# Side-chain swaps in a minibinder against a cobalamin-pathway enzyme

The surface this binder covers has two characters. One part is a helical patch of proline, valine, leucine and histidine, and beside it lie loops rich in arginine, glutamate and glycine. It belongs to cobalt-precorrin 5A hydrolase/precorrin-3B C17-methyltransferase from Phyllobacterium, and the sequence used here may be a single domain of that protein.

Target: MTSRGYALGLGCERGCAPEEVSALARKVLEQAGIAAKDLKGVYSIDQRAGEPAIVLAAHGLGLRLECFGAQLLEEQTPRLLNPSERVFALMGCHGVAEAAALVGAGPDSILLVGKTKSAHATAALAVKN

Starting binder, 69 residues: SLKDKLSPEQWQKFLELHYAQSKKVEKSLRKFQENPSEEVLKEYAENYSRLMELEEEYFPDVDMRKLYQ

This is the structural model for those sequences.
Amino acid sequence: MTSRGYALGLGCERGCAPEEVSALARKVLEQAGIAAKDLKGVYSIDQRAGEPAIVLAAHGLGLRLECFGAQLLEEQTPRLLNPSERVFALMGCHGVAEAAALVGAGPDSILLVGKTKSAHATAALAVKN
Amino acid sequence: SLKDKLSPEQWQKFLELHYAQSKKVEKSLRKFQENPSEEVLKEYAENYSRLMELEEEYFPDVDMRKLYQ
Repeated sequence: MTSRGYALGLGCERGCAPEEVSALARKVLEQAGIAAKDLKGVYSIDQRAGEPAIVLAAHGLGLRLECFGAQLLEEQTPRLLNPSERVFALMGCHGVAEAAALVGAGPDSILLVGKTKSAHATAALAVKN
Repeated sequence: SLKDKLSPEQWQKFLELHYAQSKKVEKSLRKFQENPSEEVLKEYAENYSRLMELEEEYFPDVDMRKLYQ
């Protein structure tokens, strides 16, 4: 099970502490029993492509960050475990972490770990089918 | 609207400063991605912080963390 078929999706508020996002990412990986080397990459929304907390979390894992537009992420809404009307009002898609993980893992992917929250951040894991 | 909270002169000044600072953020982020180091990371983080400080200076009554998530 060392394939690079897992995708980590991340979201956060602007100005979130980098340590918070990094800790949440590690927590989700530990819960799933997978290592950073098993990840295909780290994924988020275009509005957070320059957010230090997100950039540093990806860098700390040794992985590339790829971000997607809200329209592409909203297309994933039928596959979300935890859609949110509040997130839709703020970001233009019903979920950032889950949707970014699904897009990153590929078109036939599924959620392995649904949205996990900290005070100012979210994380999710998807796996390609 | 954010524009409506400022005079036309204030709005134009804000746009000029925000654009200039945004370019510094973009440049330092690109520099970090090309050659990661603690010094470049510090530069990038400082540029981002100044951008947020600029937004807070011009819009102190707006929670910019929530508005632009």

At the start, the binder's first helix lays Leu29 and Phe32 against the target's Val55. Its second helix runs past the target's Leu56, Pro52 and Glu51 toward Arg14, where the binder's C-terminal tail also rests. Every structure and binding effect described here is a computational prediction, with nothing measured. Each mutant is built on, and compared with, the best design so far, called the baseline.

## Q69M

The predicted binding call for Q69M is no change. Gln69, the binder's last residue, rests on the target's Leu90. Methionine finds no lasting partner, and the binder's Tyr68 slips off the target's Arg14. These tail contacts seem to be worth little, and the swap is not kept.

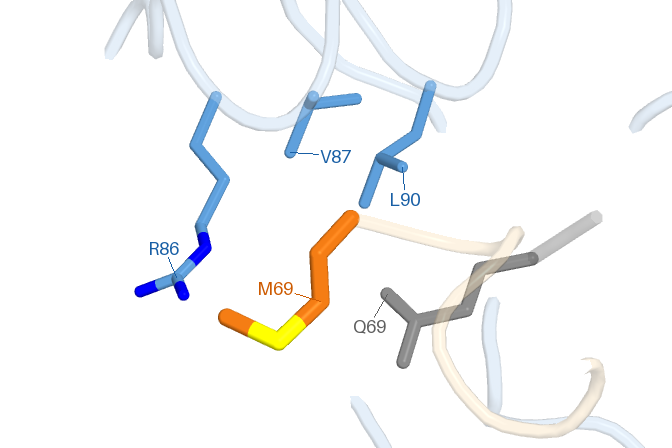
Q69M near the target's Arg86, Val87 and Leu90, with the old binder laid onto the new pose, the old side chain gray, the new one orange and target residues blue. Here and below, any dashes link polar atoms that lie close in one sampled model; the text follows the consensus of the predictions, so the two can differ.

## E55F+Y68F

From what the model says, E55F+Y68F likely diminishes binding. In the baseline, Glu55 on helix 2 forms a salt bridge with the target's Arg14, while Tyr68 lies against that arginine and makes a backbone hydrogen bond to the target's Arg48. The mutant cannot be placed reliably. Phenylalanine cannot form a salt bridge, but this pair alone does not tell us which swap is responsible. Both are dropped.

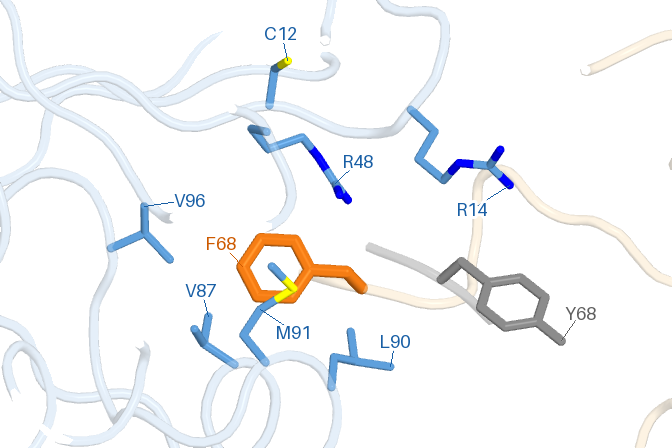
Y68F from the double mutant, laid onto the earlier pose, near target residues including Arg14, Arg48, Leu90 and Met91.

## Y48N

Introduced into the binder, Y48N lowers the predicted affinity. Tyr48 on helix 2 hydrogen-bonds to the target's Glu51 and presses against both Glu51 and Pro52. Asparagine can form hydrogen bonds too, but probably lacks the reach and broad face needed here. The mutant's pose is uncertain, and tyrosine stays.

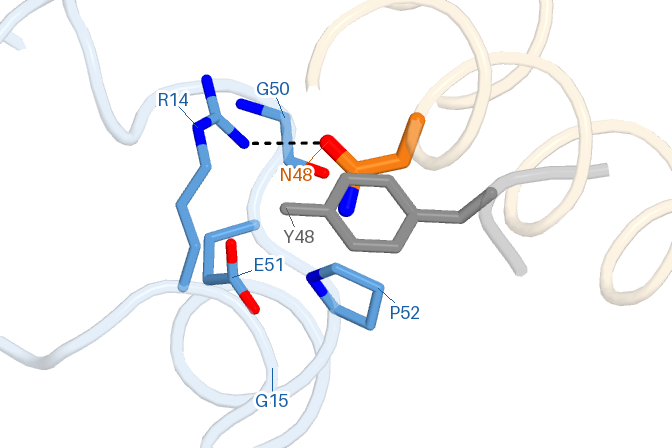
Y48N beside the target's Arg14, Gly15, Gly50, Glu51 and Pro52.

## Y48M

Mutant Y48M has lower modelled affinity than the baseline. Methionine is long and nonpolar, yet it has neither the ring that covers the target's Pro52 nor the hydroxyl that meets its Glu51. With no dependable pose, we can only infer that hydrophobicity alone is not enough. The baseline stands.

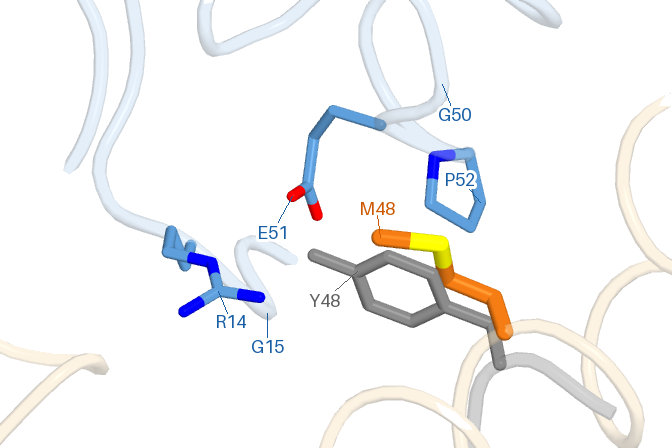
Y48M with the target's Gly15, Glu51, Pro52 and their neighbors.

## W11Y+Y44F

For W11Y+Y44F, the computed call is no change. Position 11 on helix 1 has no stable target contact with either residue. On helix 2, Tyr44 hydrogen-bonds to the backbone of the target's Gly50 and leans on its Pro52. Phe44 gives up the bond but covers the target's Pro52 and Val55, while the binder's Tyr68 loses its packing. The hydroxyl at 44 appears dispensable, perhaps offset by the added nonpolar contact. Neither swap is kept.

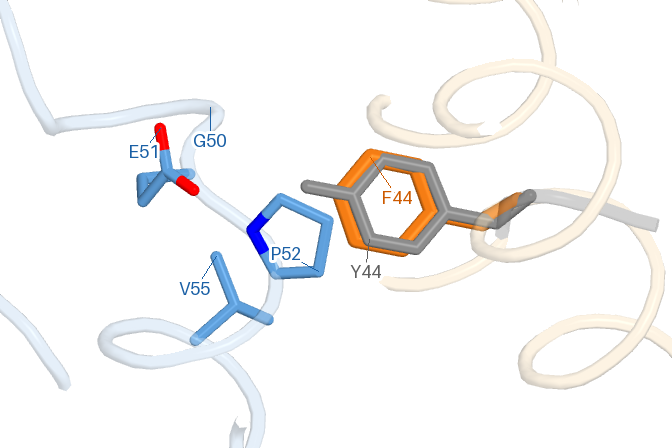
Y44F beside the target's Gly50, Glu51, Pro52 and Val55.

## Y68F

The model suggests that Y68F alone likely has no effect on binding. Its pose is too uncertain to show whether the tail still meets the target's Arg14 and Arg48. The result does point to E55F, and plausibly its lost salt bridge, as the cause of the earlier double mutant's decline. The baseline is unchanged.

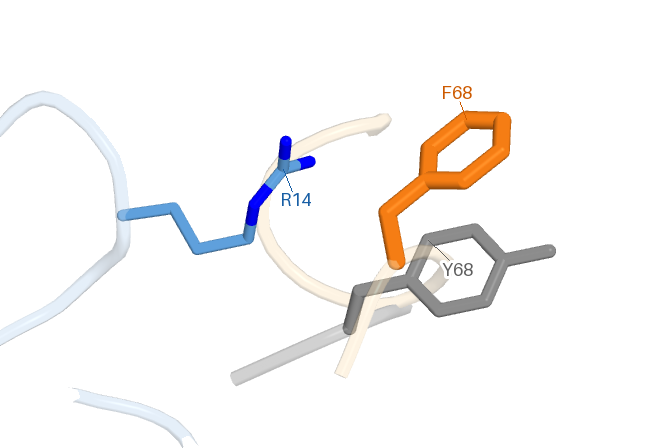
Y68F with the target's Arg14.

## Y68D

With Y68D in the binder, predicted affinity is conserved. Aspartate replaces the ring that lay on the target's Arg14 with a short acid, and again no trustworthy pose emerges. Tolerance of such different residues suggests that this side chain contributes little. The swap is not adopted.

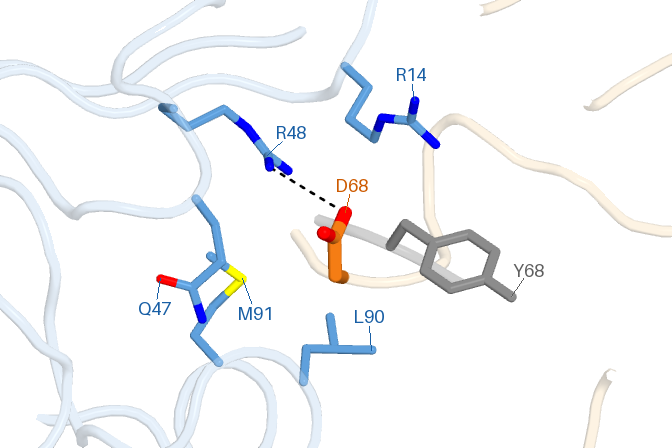
Y68D with the target's Arg14, Gln47, Arg48, Leu90 and Met91.

## Q33Y

Against the baseline, Q33Y has far higher predicted affinity. Gln33 on helix 1 has no steady partner, whereas tyrosine reaches the target's Val55 and Arg64. An aromatic ring suits both valine's methyl groups and arginine's long side chain, so it probably extends the patch formed by the binder's Leu29 and Phe32. This mutant becomes the baseline.

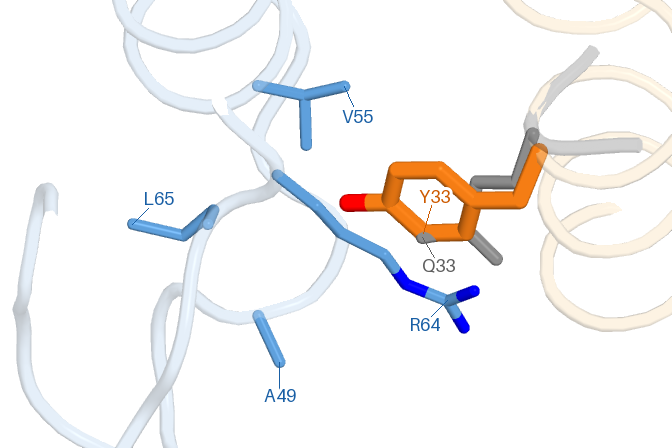
Q33Y beside the target's Ala49, Val55, Arg64 and Leu65.

## Y58F+L67E

The predicted call for Y58F+L67E is a gain. Position 58 on helix 2 holds no steady target contact before or after. In the tail, Leu67 grazes the target's Leu90 and Glu67 settles on nothing, while Tyr68 loses a contact the baseline makes with the target's Met91. The contacts do not explain the gain, and neither swap can be credited alone. Both are carried forward.

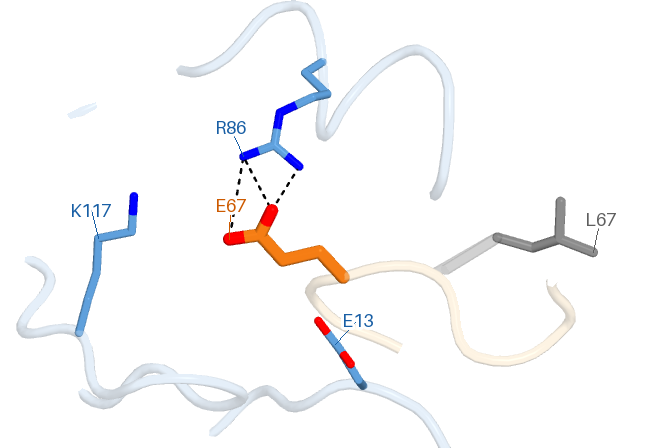
L67E with the target's Glu13, Arg86 and Lys117, the old binder laid onto the new pose.

## Y48T

According to the model, Y48T likely diminishes binding greatly. Threonine still touches the target's Pro52, but both the hydrogen bond and the packing with its Glu51 disappear. Taken with asparagine and methionine, this suggests that the site needs a ring and a far-reaching hydroxyl together. Tyr48 stays.

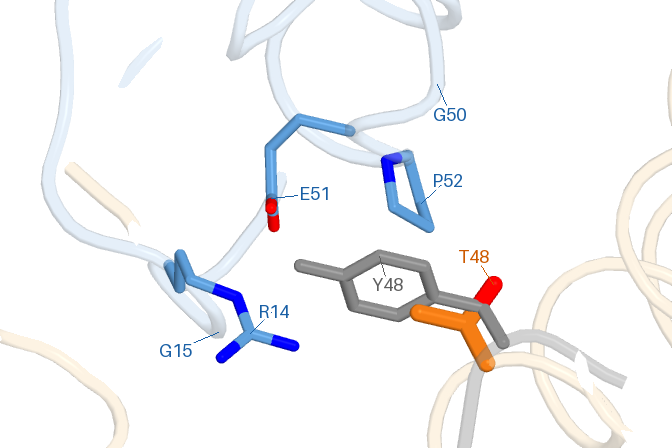
Y48T near the target's Arg14, Gly15, Gly50, Glu51 and Pro52.

## A45L

Placed in the binder, A45L improves the computed affinity. Ala45 on helix 2 makes no lasting target contact, but the longer leucine reaches the target's Pro52. It joins the binder's Tyr44 and Tyr48 around that nonpolar ring, probably burying it more fully. Leu45 enters the baseline.

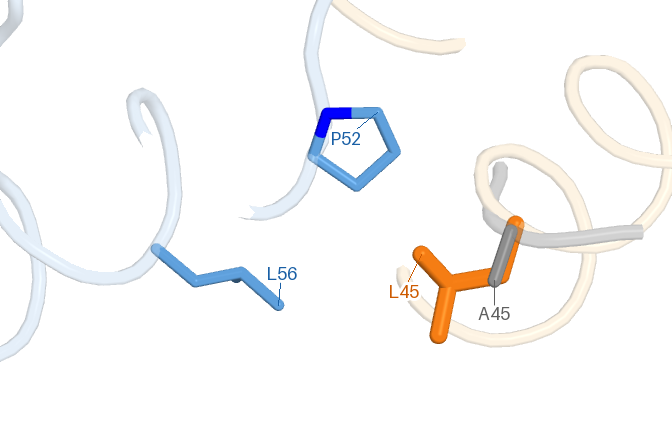
A45L beside the target's Pro52 and Leu56.

## Y68D on the current baseline

Here Y68D has a predicted affinity similar to the baseline's. Tyr68 now only brushes the target's Leu90, and aspartate holds no contact. A backbone-to-backbone hydrogen bond between the binder's Arg65 and the target's Arg14 also goes, at no evident cost. The tail again looks tolerant, and the swap is left out.

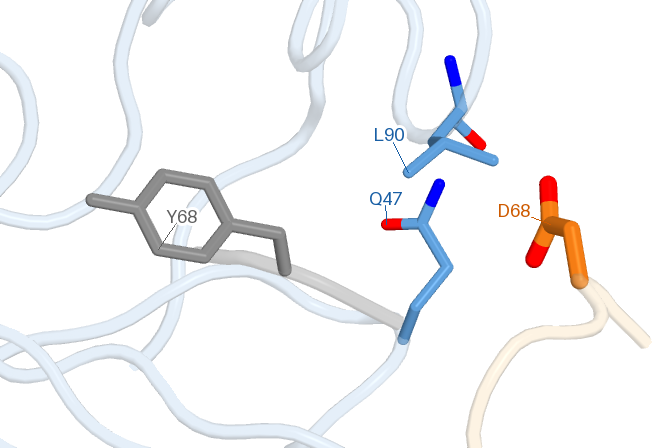
Y68D with the target's Gln47 and Leu90, the old binder laid onto the new pose.

## Y33Q

The modelled call for Y33Q is a loss. Restoring glutamine on helix 1 removes the ring's contacts with the target's Val55 and Arg64. This reversal supports the idea that the ring's packing still matters after the later swaps, and Tyr33 remains.

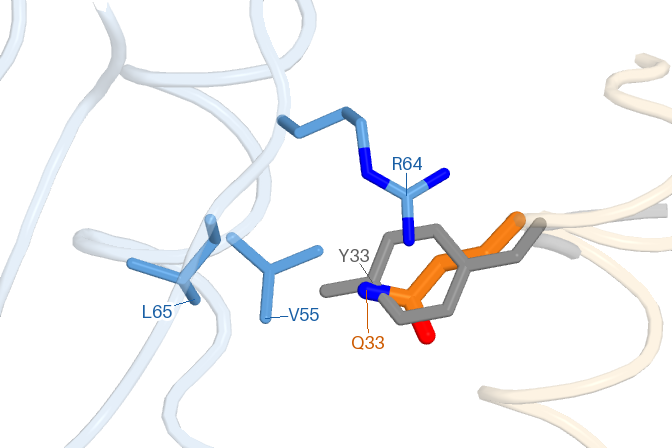
Y33Q beside the target's Val55, Arg64 and Leu65.

## E67D

By the model's account, E67D likely leaves binding unchanged. In the current baseline, the tail's Glu67 skims the target's Arg14, Arg48 and Leu90. The shorter aspartate forms a salt bridge with that Arg48. An ion pair on a flexible tail may barely repay the cost of shedding water and holding still. Glu67 is retained.

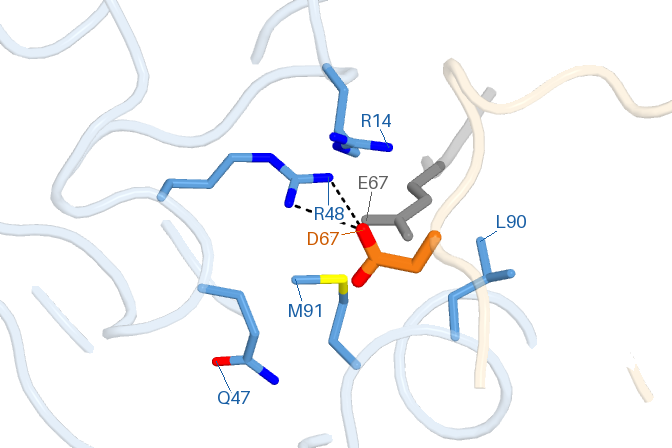
E67D with the target's Arg14, Gln47, Arg48, Leu90 and Met91.

## M52D

Introducing M52D compromises the expected affinity. Met52 on helix 2 now lies along the target's Arg14, and aspartate turns that contact into a salt bridge. However, the binder's Met64 and Arg65 lose their backbone hydrogen bonds to the same arginine. Its Phe32 also leaves the target's Val55, although its Tyr44 gains packing on the target's Gly50. The new charge pair seems to cost more in overall fit than it returns, so Met52 stays.

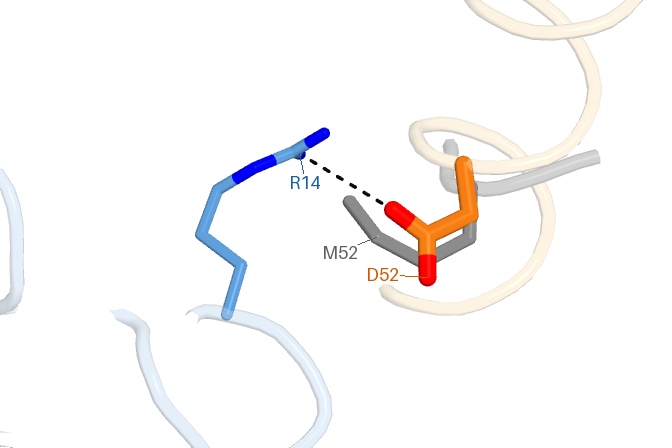
M52D beside the target's Arg14.

## F32E

Mutant F32E has far lower predicted affinity than the baseline. Phe32 on helix 1 spans the target's Val55, Leu56 and His59, whereas glutamate scarcely reaches the histidine. The binder's Tyr33 and Pro36 come off the target's Val55 and His59, respectively, and its Tyr48 loses a hydrogen bond to the target's Gly15 backbone.

In exchange, Tyr33 gains a backbone hydrogen bond to the target's Arg64, and the binder's Tyr44 settles against the target's Gly50, but these do not compensate. A charge probably sits poorly on this largely nonpolar patch, and the swap is rejected.

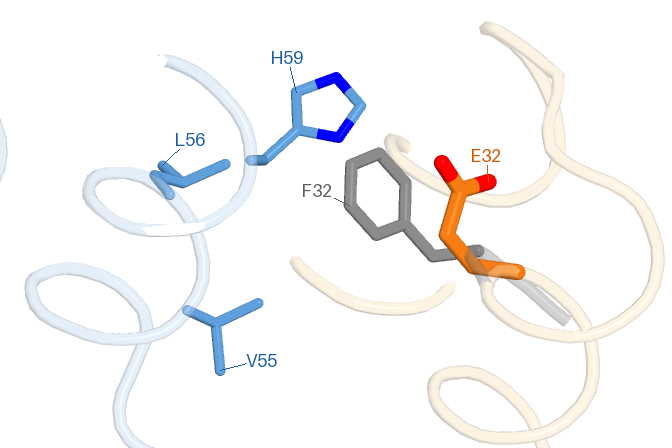
F32E facing the target's Val55, Leu56 and His59.

## F32Q

The computed call for F32Q is a large loss. Glutamine likewise only grazes the target's His59, and the binder's Tyr33, Pro36 and Tyr48 lose the same contacts as with glutamate, while its Tyr68 picks up the target's Arg14. Since a neutral residue also fares badly, the missing hydrophobic ring is a likelier cause than charge alone. Phe32 stays.

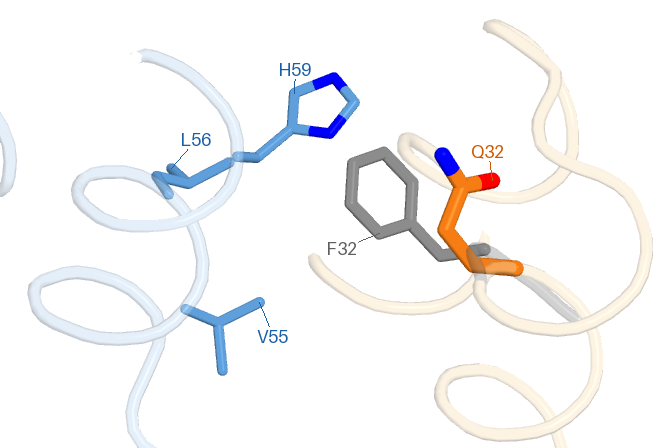
F32Q beside the target's Val55, Leu56 and His59.

## The final design

The best design carries Q33Y+A45L+Y58F+L67E. It is predicted to bind far better than the start, with a confidently modelled interface.

Final binder: SLKDKLSPEQWQKFLELHYAQSKKVEKSLRKFYENPSEEVLKEYLENYSRLMELEEEFFPDVDMRKEYQ

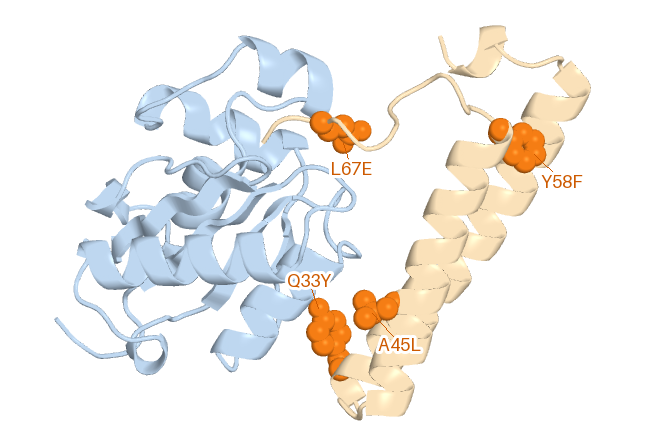
The final complex, with the target pale blue, the binder pale orange and side chains that differ from the start as orange spheres.

## What this target wants from a binder

The predictions favor broad nonpolar cover of the target's Pro52, Val55, Leu56 and His59. On the binder, that means phenylalanine at 32, tyrosine at 33 and leucine at 45, while either tyrosine or phenylalanine appears to serve at 44. Position 48 favors tyrosine, which combines packing with hydrogen bonds to the target's Glu51 and the backbone of its Gly15.

Around the target's Arg14, the predictions favor methionine's nonpolar chain at binder position 52 and, on less direct evidence, an acid at 55. The binder's Phe58 and Glu67 help as a pair for unclear reasons, and the single swaps at its tail positions 67 to 69 make little difference. The changes to avoid are polar residues at 32, nonaromatic replacements at 48, and trading the packing at 52 for a salt bridge.